Fitting a minibinder to endolysin

A glutamate stands out from one helix of endolysin, a charged residue in a site that also offers leucine, valine and alanine side chains. Endolysin is the target here, and the binder is a 64-residue protein with three helices. All structures and effects on binding below come from a prediction model, so they are presumably reasonable guesses, but none has been measured.

Target sequence: MQTVNYEIIKQFEGLRLEAYKCPADVWTIGYGHTNKVKPGDVITEGEADILLALDVQEAERAVGSYVDVVINQNQFDALVSFVYNLGSGNFKSSTLLKKLNQGDYLGAANEFQRWNRAGGKVLRGLVRRREAEANLFIGVKA

Starting binder: QSSFFIPDEDDEELDEILGPDSDAGFFFALLKAAAEKTGSPNGQLSEEEAAAVREAYARIIASQ

This is the structural model for those sequences.
């Protein structure tokens, strides 16, 4: 059984206990949860943790389903964070996954940087997130 | 959480934003160079490569 480390996701998603609209005009709450969120929703920290655990299971399943090569815990955690942020569809079609499934682990690590845009703009927060995900993926301790 | 993101693209514009003089650009340039060398199929960096990547990432963190 592979236990995901949520800390990178928590670091970059942040915690919001009241529903808000993200830049893409999507109602959002907790650690980036969007499904069935309505204006005025309020949750506790404990509820946010539960939603995160459930949402992360979906990303875990996508990584497990699409990755055809052996990966270690750091790589699993980085990929789950990546998929959680950008969605399984984008992951499935990514050059990152293609290179990874060819056994090109460092080439895949270099692909994280290509996912720095939202709404046609490079976002500094996404740049920083991709750096952290790539660093975790390669397993070099700070 | 994912509805807004741009698909993976050719990297010409990305190279402009993550140029070699930026801390992020340098970090990823080290990964690219390592990936292009013979004998790195399992994602292992040489000791020298790992030290360079570690230092590059430390600079990124220090600049935040």

The binder's N-terminal loop lies near the target's R114 and R117, its second helix runs from the target's E131 to L106, and its third lies along the target's C-terminal region. Each step edits the working design, the best variant so far.

The first step combines D8V, in a loop that grazes the target's R114, with A24D, where the binder's second helix rests on target E131. Would you keep this variant or drop it? Drop it; predicted binding suffers badly. No reliable pose emerges, and the contacts do not reveal which edit is responsible.

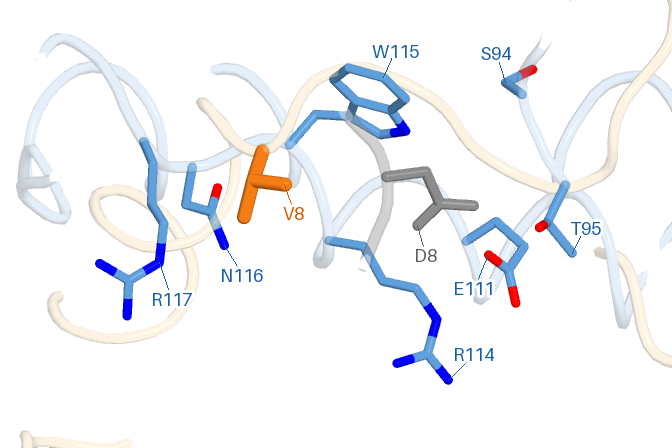
D8V overlaid on the earlier pose near target R114 and R117, with the old side chain gray, the new one orange and target residues blue. Throughout, dashed lines are the polar contacts of just the one model drawn; a bond that most other predictions lack is treated as absent in the text.

The binder's A24 lies against target E131, and R54, in its third helix, lies along target V140, K141 and A142, hydrogen bonding to the K141 backbone. After A24R and R54F, does it bind more or less avidly? Far less avidly, the prediction says, with no dependable placement. Phenylalanine cannot make that side-chain hydrogen bond, and arginine may crowd the alanine's spot; either could matter.

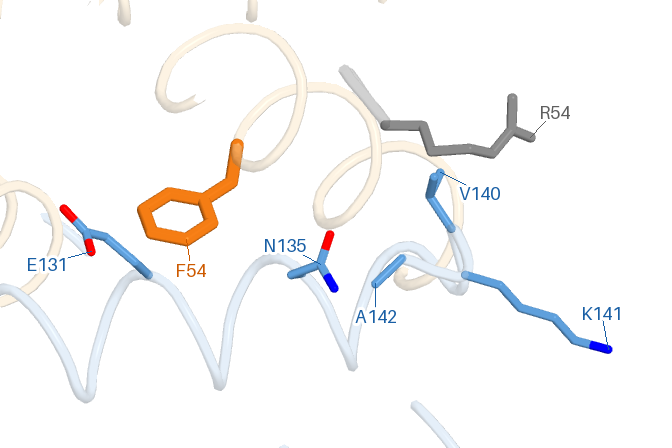
R54F overlaid on the earlier pose beside target V140, K141 and A142.

Also in the third helix, Y57 sits against the target's E131, A132 and N135. Does Y57F make a better binder? No, a much worse one by prediction, with no settled pose. Only a hydroxyl is removed, which suggests that the ring's polar tip suits these partly polar surroundings, although no specific hydrogen bond is evident.

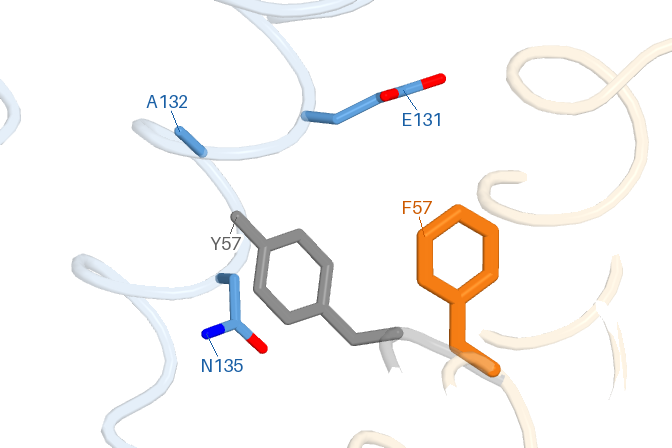
Y57F overlaid on the earlier pose with target E131, A132 and N135.

The binder's loop residue E13 forms a salt bridge with target R117. Would you keep E13G or drop it? Keep it; modelled binding improves greatly, and this becomes the working design. The glycine only brushes target Q113 and R114, but the pose shifts: the binder's F5 trades target L86 and L126 for L123, and its P7 reaches target N85. Glycine's backbone freedom may let the loop settle in a way that is worth more than the salt bridge.

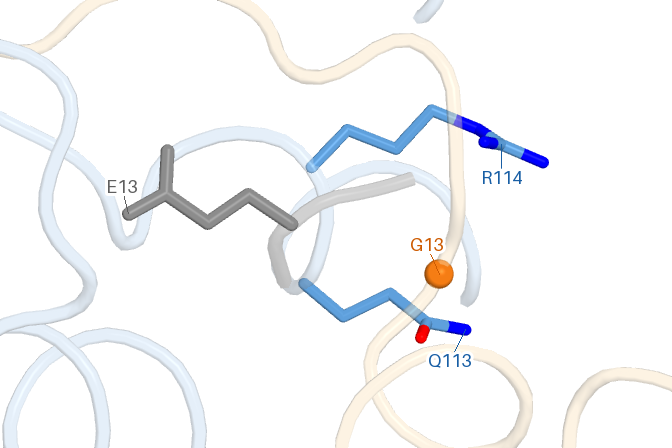
E13G near target Q113 and R114, with the old binder overlaid on the new pose.

Now D8 shares a backbone hydrogen bond with target R117, while F26, in the binder's second helix, has no lasting target contact. After D8V and F26Q, is binding more or less avid? More avid, as computed, and both edits carry forward. V8 retains the bond and also nestles against target R117, and the binder's P7 gains a backbone hydrogen bond to target N90. Valine may suit the arginine's hydrocarbon stem, and glutamine a position away from the interface, but the credit cannot be divided.

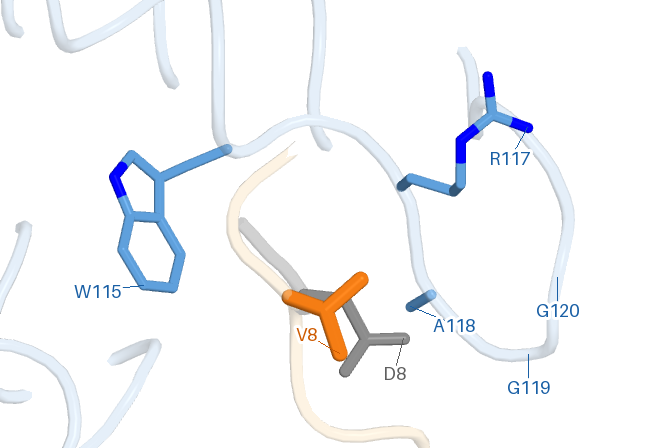
D8V beside target W115, R117 and A118.

The binder's F4, in the loop, skims target C22 and A24, and its L31, in the second helix, presses on target A109 and I138. Do F4L and L31K make a better binder? No, the predicted result is far worse, and the pose is uncertain. A charge between nonpolar side chains is a likely cause, though F4L may contribute.

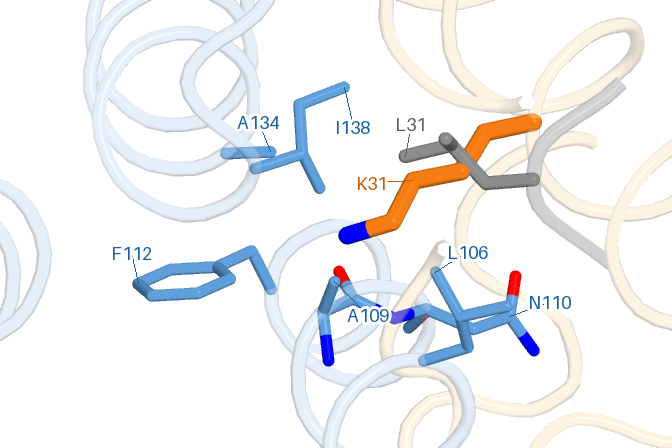
L31K overlaid on the earlier pose near target A109 and I138.

Y57V puts a small branched side chain where tyrosine meets target E131, A132 and N135. Would you keep it or drop it? Drop it; expected binding falls sharply. No convincing complex forms, plausibly because valine has neither the tyrosine's reach nor its hydroxyl.

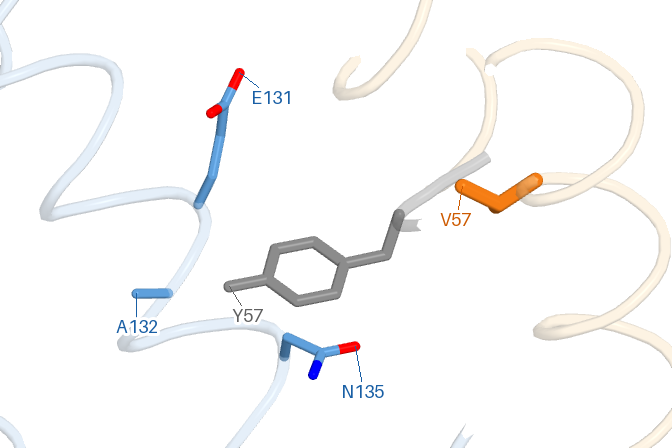
Y57V overlaid on the earlier pose with target E131, A132 and N135.

One turn along the third helix, I60 leans on target E131. After I60L, does the binder hold on more or less avidly? Less avidly, in the model. Leucine still touches that glutamate, and the binder's Q64 even gains a hydrogen bond to it, so the contacts do not explain the loss. Isoleucine's shape may simply fit better.

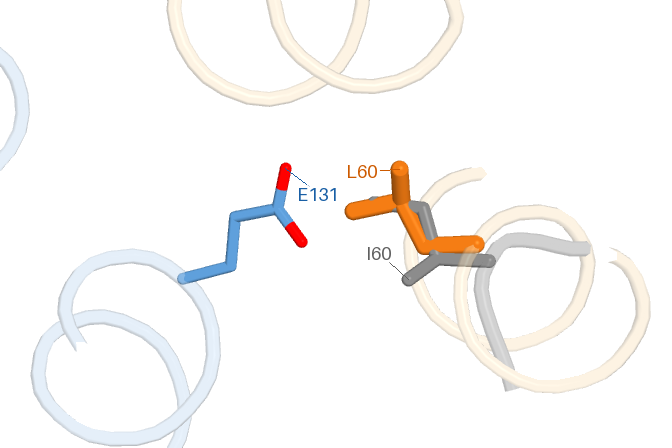
I60L next to target E131.

The loop's P7 rests on target L86 and L126, with a backbone hydrogen bond to target N90, while the binder's I60 meets target E131. Do P7A and I60R improve the binder? No, it is predicted to be worse. A7 touches target W115 instead, and R60 forms a salt bridge with target E131 but approaches the target's positive R128. A looser loop or charge repulsion could outweigh the new bridge.

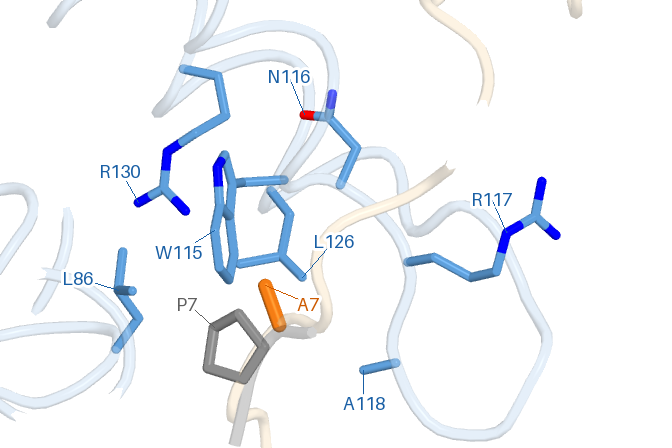
P7A among target L86, W115 and L126.

From the second helix, F28 nestles among the target's F112, Q113, R130, E131 and A134. Is F28R one to keep or drop? Drop it; computed binding suffers heavily. The pose shifts, and the arginine hydrogen bonds to the backbone of target N110. That bond is apparently a poor substitute for the broad packing of an aromatic ring.

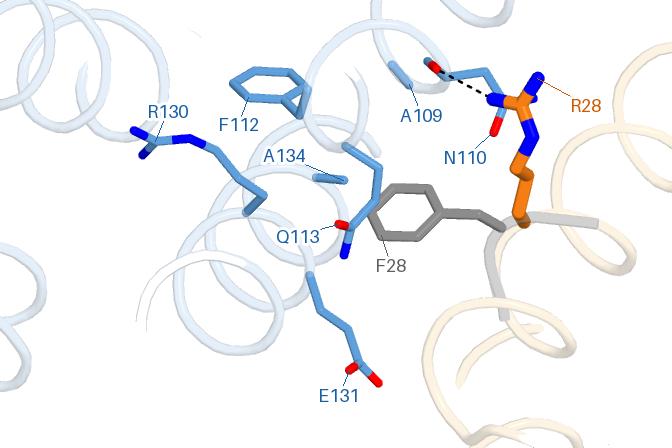
F28R with target N110, F112, Q113 and A134.

In the same helix, the binder's A24 now lightly touches target V127 and E131, and its K32 lies against target N110 with a backbone hydrogen bond. After A24D and K32R, is binding more or less avid? More avid, by prediction, and both join the working design. R32 preserves the lysine's contacts, while D24 sits more snugly on target V127 and E131 despite the like charge. Closer packing may offset repulsion, or R32 may supply the gain. D8V and A24D, rejected together in the first step, are now both present, so their effect seems to depend on the surrounding sequence.

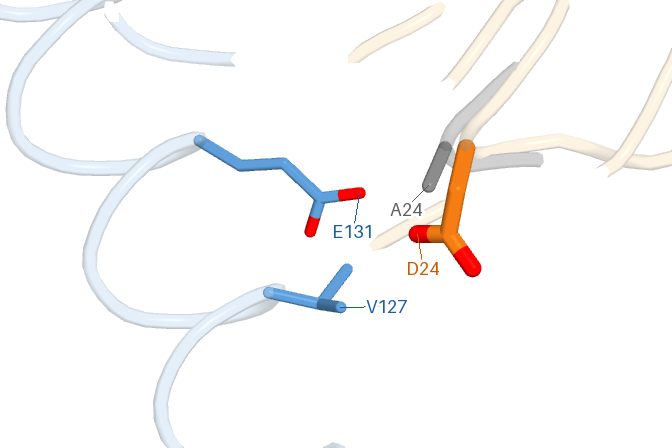
The binder's A24D beside target V127 and E131.

F28 still contacts target Q113, R130, E131 and A134, and the binder's loop residue G43 grazes target Y105 and L106. Do F28Y and G43I make a better binder? No, a far worse one as modelled, without a trustworthy pose. The added hydroxyl may not fit, or the loop may need glycine's flexibility.

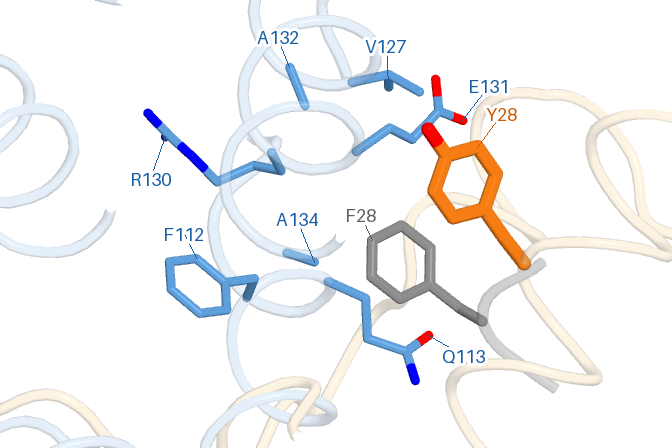
F28Y overlaid on the earlier pose near target Q113, R130, E131 and A134.

I60N places a polar amide where isoleucine rests on target E131. Would you keep it or drop it? Drop it; predicted binding is much weaker. Asparagine hydrogen bonds to the glutamate but gives up the packing. Lost nonpolar surface and asparagine's poor fit to helices probably cost more than the bond returns.

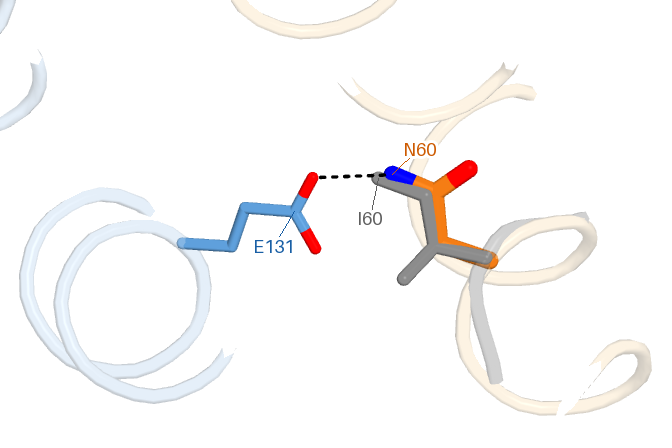
I60N next to target E131.

In the second helix, A35 sits on target L106. After A35S, does the binder bind more or less avidly? Much less avidly, according to the model. Serine still meets the leucine, but the binder's D24 loses target E131 and its Q64 loses target R128. A hydroxyl against a nonpolar side chain may be enough to disturb how the helices sit.

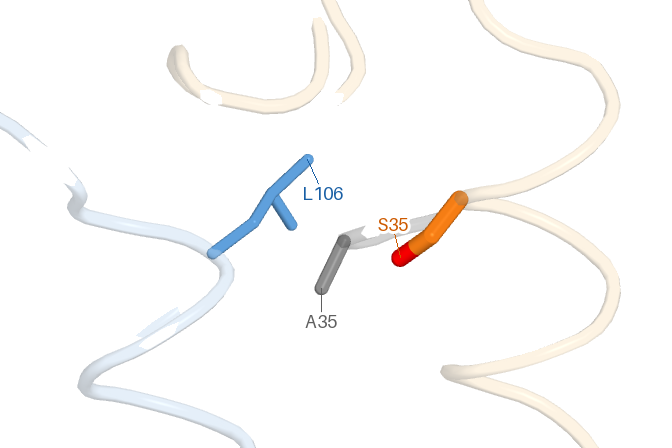
A35S at target L106, with the old binder overlaid on the new pose.

The binder's D24 touches target V127 and E131, and its I60 shares that glutamate. Do D24T and I60W make it better? No, much worse by prediction. T24 replaces the repulsion with a hydrogen bond to target E131, but W60 finds no stable contact, and the binder's R54 lets go of target K141. Tryptophan may be too bulky here, though neither edit is tested alone.

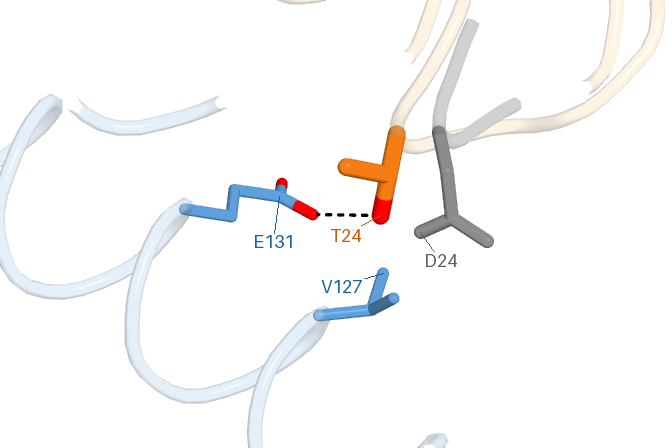
D24T beside target V127 and E131.

The loop's E9 hydrogen bonds to target T95, lies on target R114 and W115, and forms a salt bridge with that arginine, all close to the target's negative E111. The binder's Y57 remains on target E131, A132 and N135. Would you keep E9D with Y57E? Drop them; modelled binding declines steeply. D9 retains only the salt bridge, and E57 touches target N135 while bringing a like charge near target E131. Shorter reach, repulsion and the missing ring could all contribute.

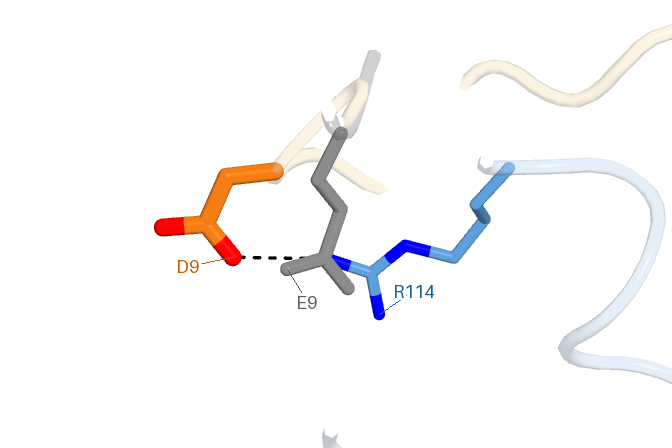
E9D at target R114, with the old binder overlaid on the new pose.

In the loop after the second helix, S40 just reaches target L106. After S40W, is binding more or less avid? Less avid, as computed. Tryptophan finds target Q102, G103 and D104, but the pose shifts, with the binder's P7 leaving target L86 and L126 and its V8 losing the backbone bond to target R117. The new patch seems to come at the expense of more useful contacts.

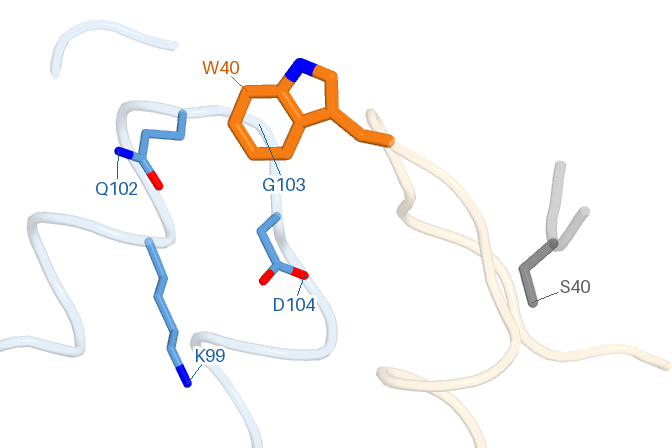
S40W near target Q102, G103 and D104, with the old binder overlaid on the new pose.

F28R replaces the ring lying on target Q113, R130, E131 and A134, and I60E replaces the isoleucine on target E131. Does the pair make a better binder? No, a far worse one is predicted, with no clear pose. F28R was already damaging alone, and setting one glutamate beside another probably adds repulsion.

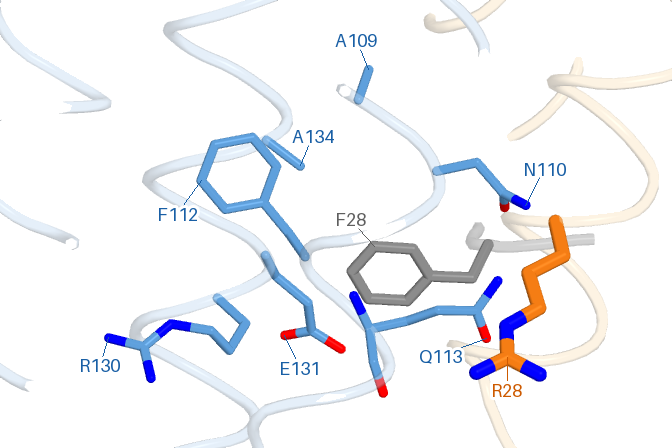
F28R overlaid on the earlier pose near target Q113, R130, E131 and A134.

The binder's G13 brushes target Q113 and R114, and its A34, in the second helix, skims target L106. Would you keep G13T with A34M or drop them? Drop them; expected binding suffers greatly. T13 only grazes target R117, and M34 gains nothing, while the binder's D15 and R54 lose hydrogen bonds to target Q113 and K141, respectively. Threonine may restrict a loop that benefits from glycine, although A34M could share the blame.

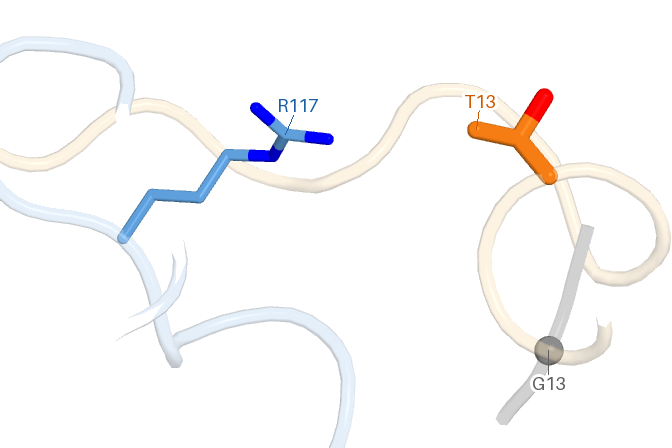
G13T near target R117, with the old binder overlaid on the new pose.

The best design of the series carries D8V, E13G, A24D, F26Q and K32R, and it is predicted to bind far better than the start.

Its sequence: QSSFFIPVEDDEGLDEILGPDSDDGQFFALLRAAAEKTGSPNGQLSEEEAAAVREAYARIIASQ

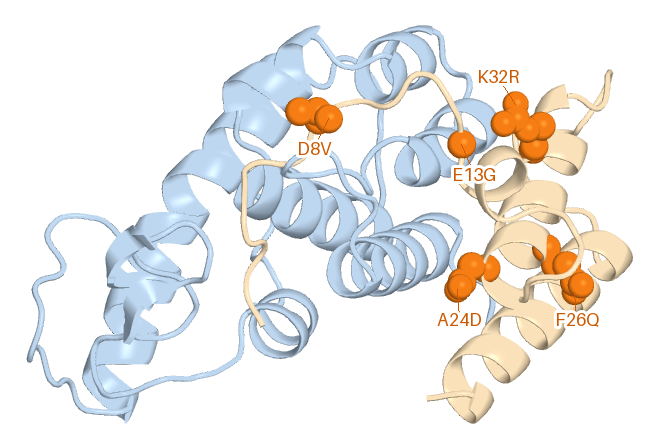
The whole final complex, with the target pale blue, the binder pale orange and side chains that differ from the start as orange spheres.

The predictions favor a binder that surrounds the target's E131 with well-fitted packing: phenylalanine at binder position 28, tyrosine with its hydroxyl at 57, and isoleucine at 60. Variants that offer this glutamate a hydrogen bond or salt bridge from position 60 fare worse. Further along, they favor a small nonpolar alanine at 35 against target L106. On the weaker evidence of paired edits, they also favor leucine at 31 against target I138 and arginine at 54 along the target's tail, and they accept aspartate at 24 together with arginine at 32.

In the binder's N-terminal loop, the predictions favor glycine at 13. In the modelled complex, that loop sets P7 on target L86, W115 and L126, pairs the V8 backbone with target R117, and presents the acidic E9 and D10 to target R114 and R117. The changes to avoid are charged or polar replacements at nonpolar packing positions, trimming the tyrosine, and bulky additions that gain a local contact while pulling this loop off its partners.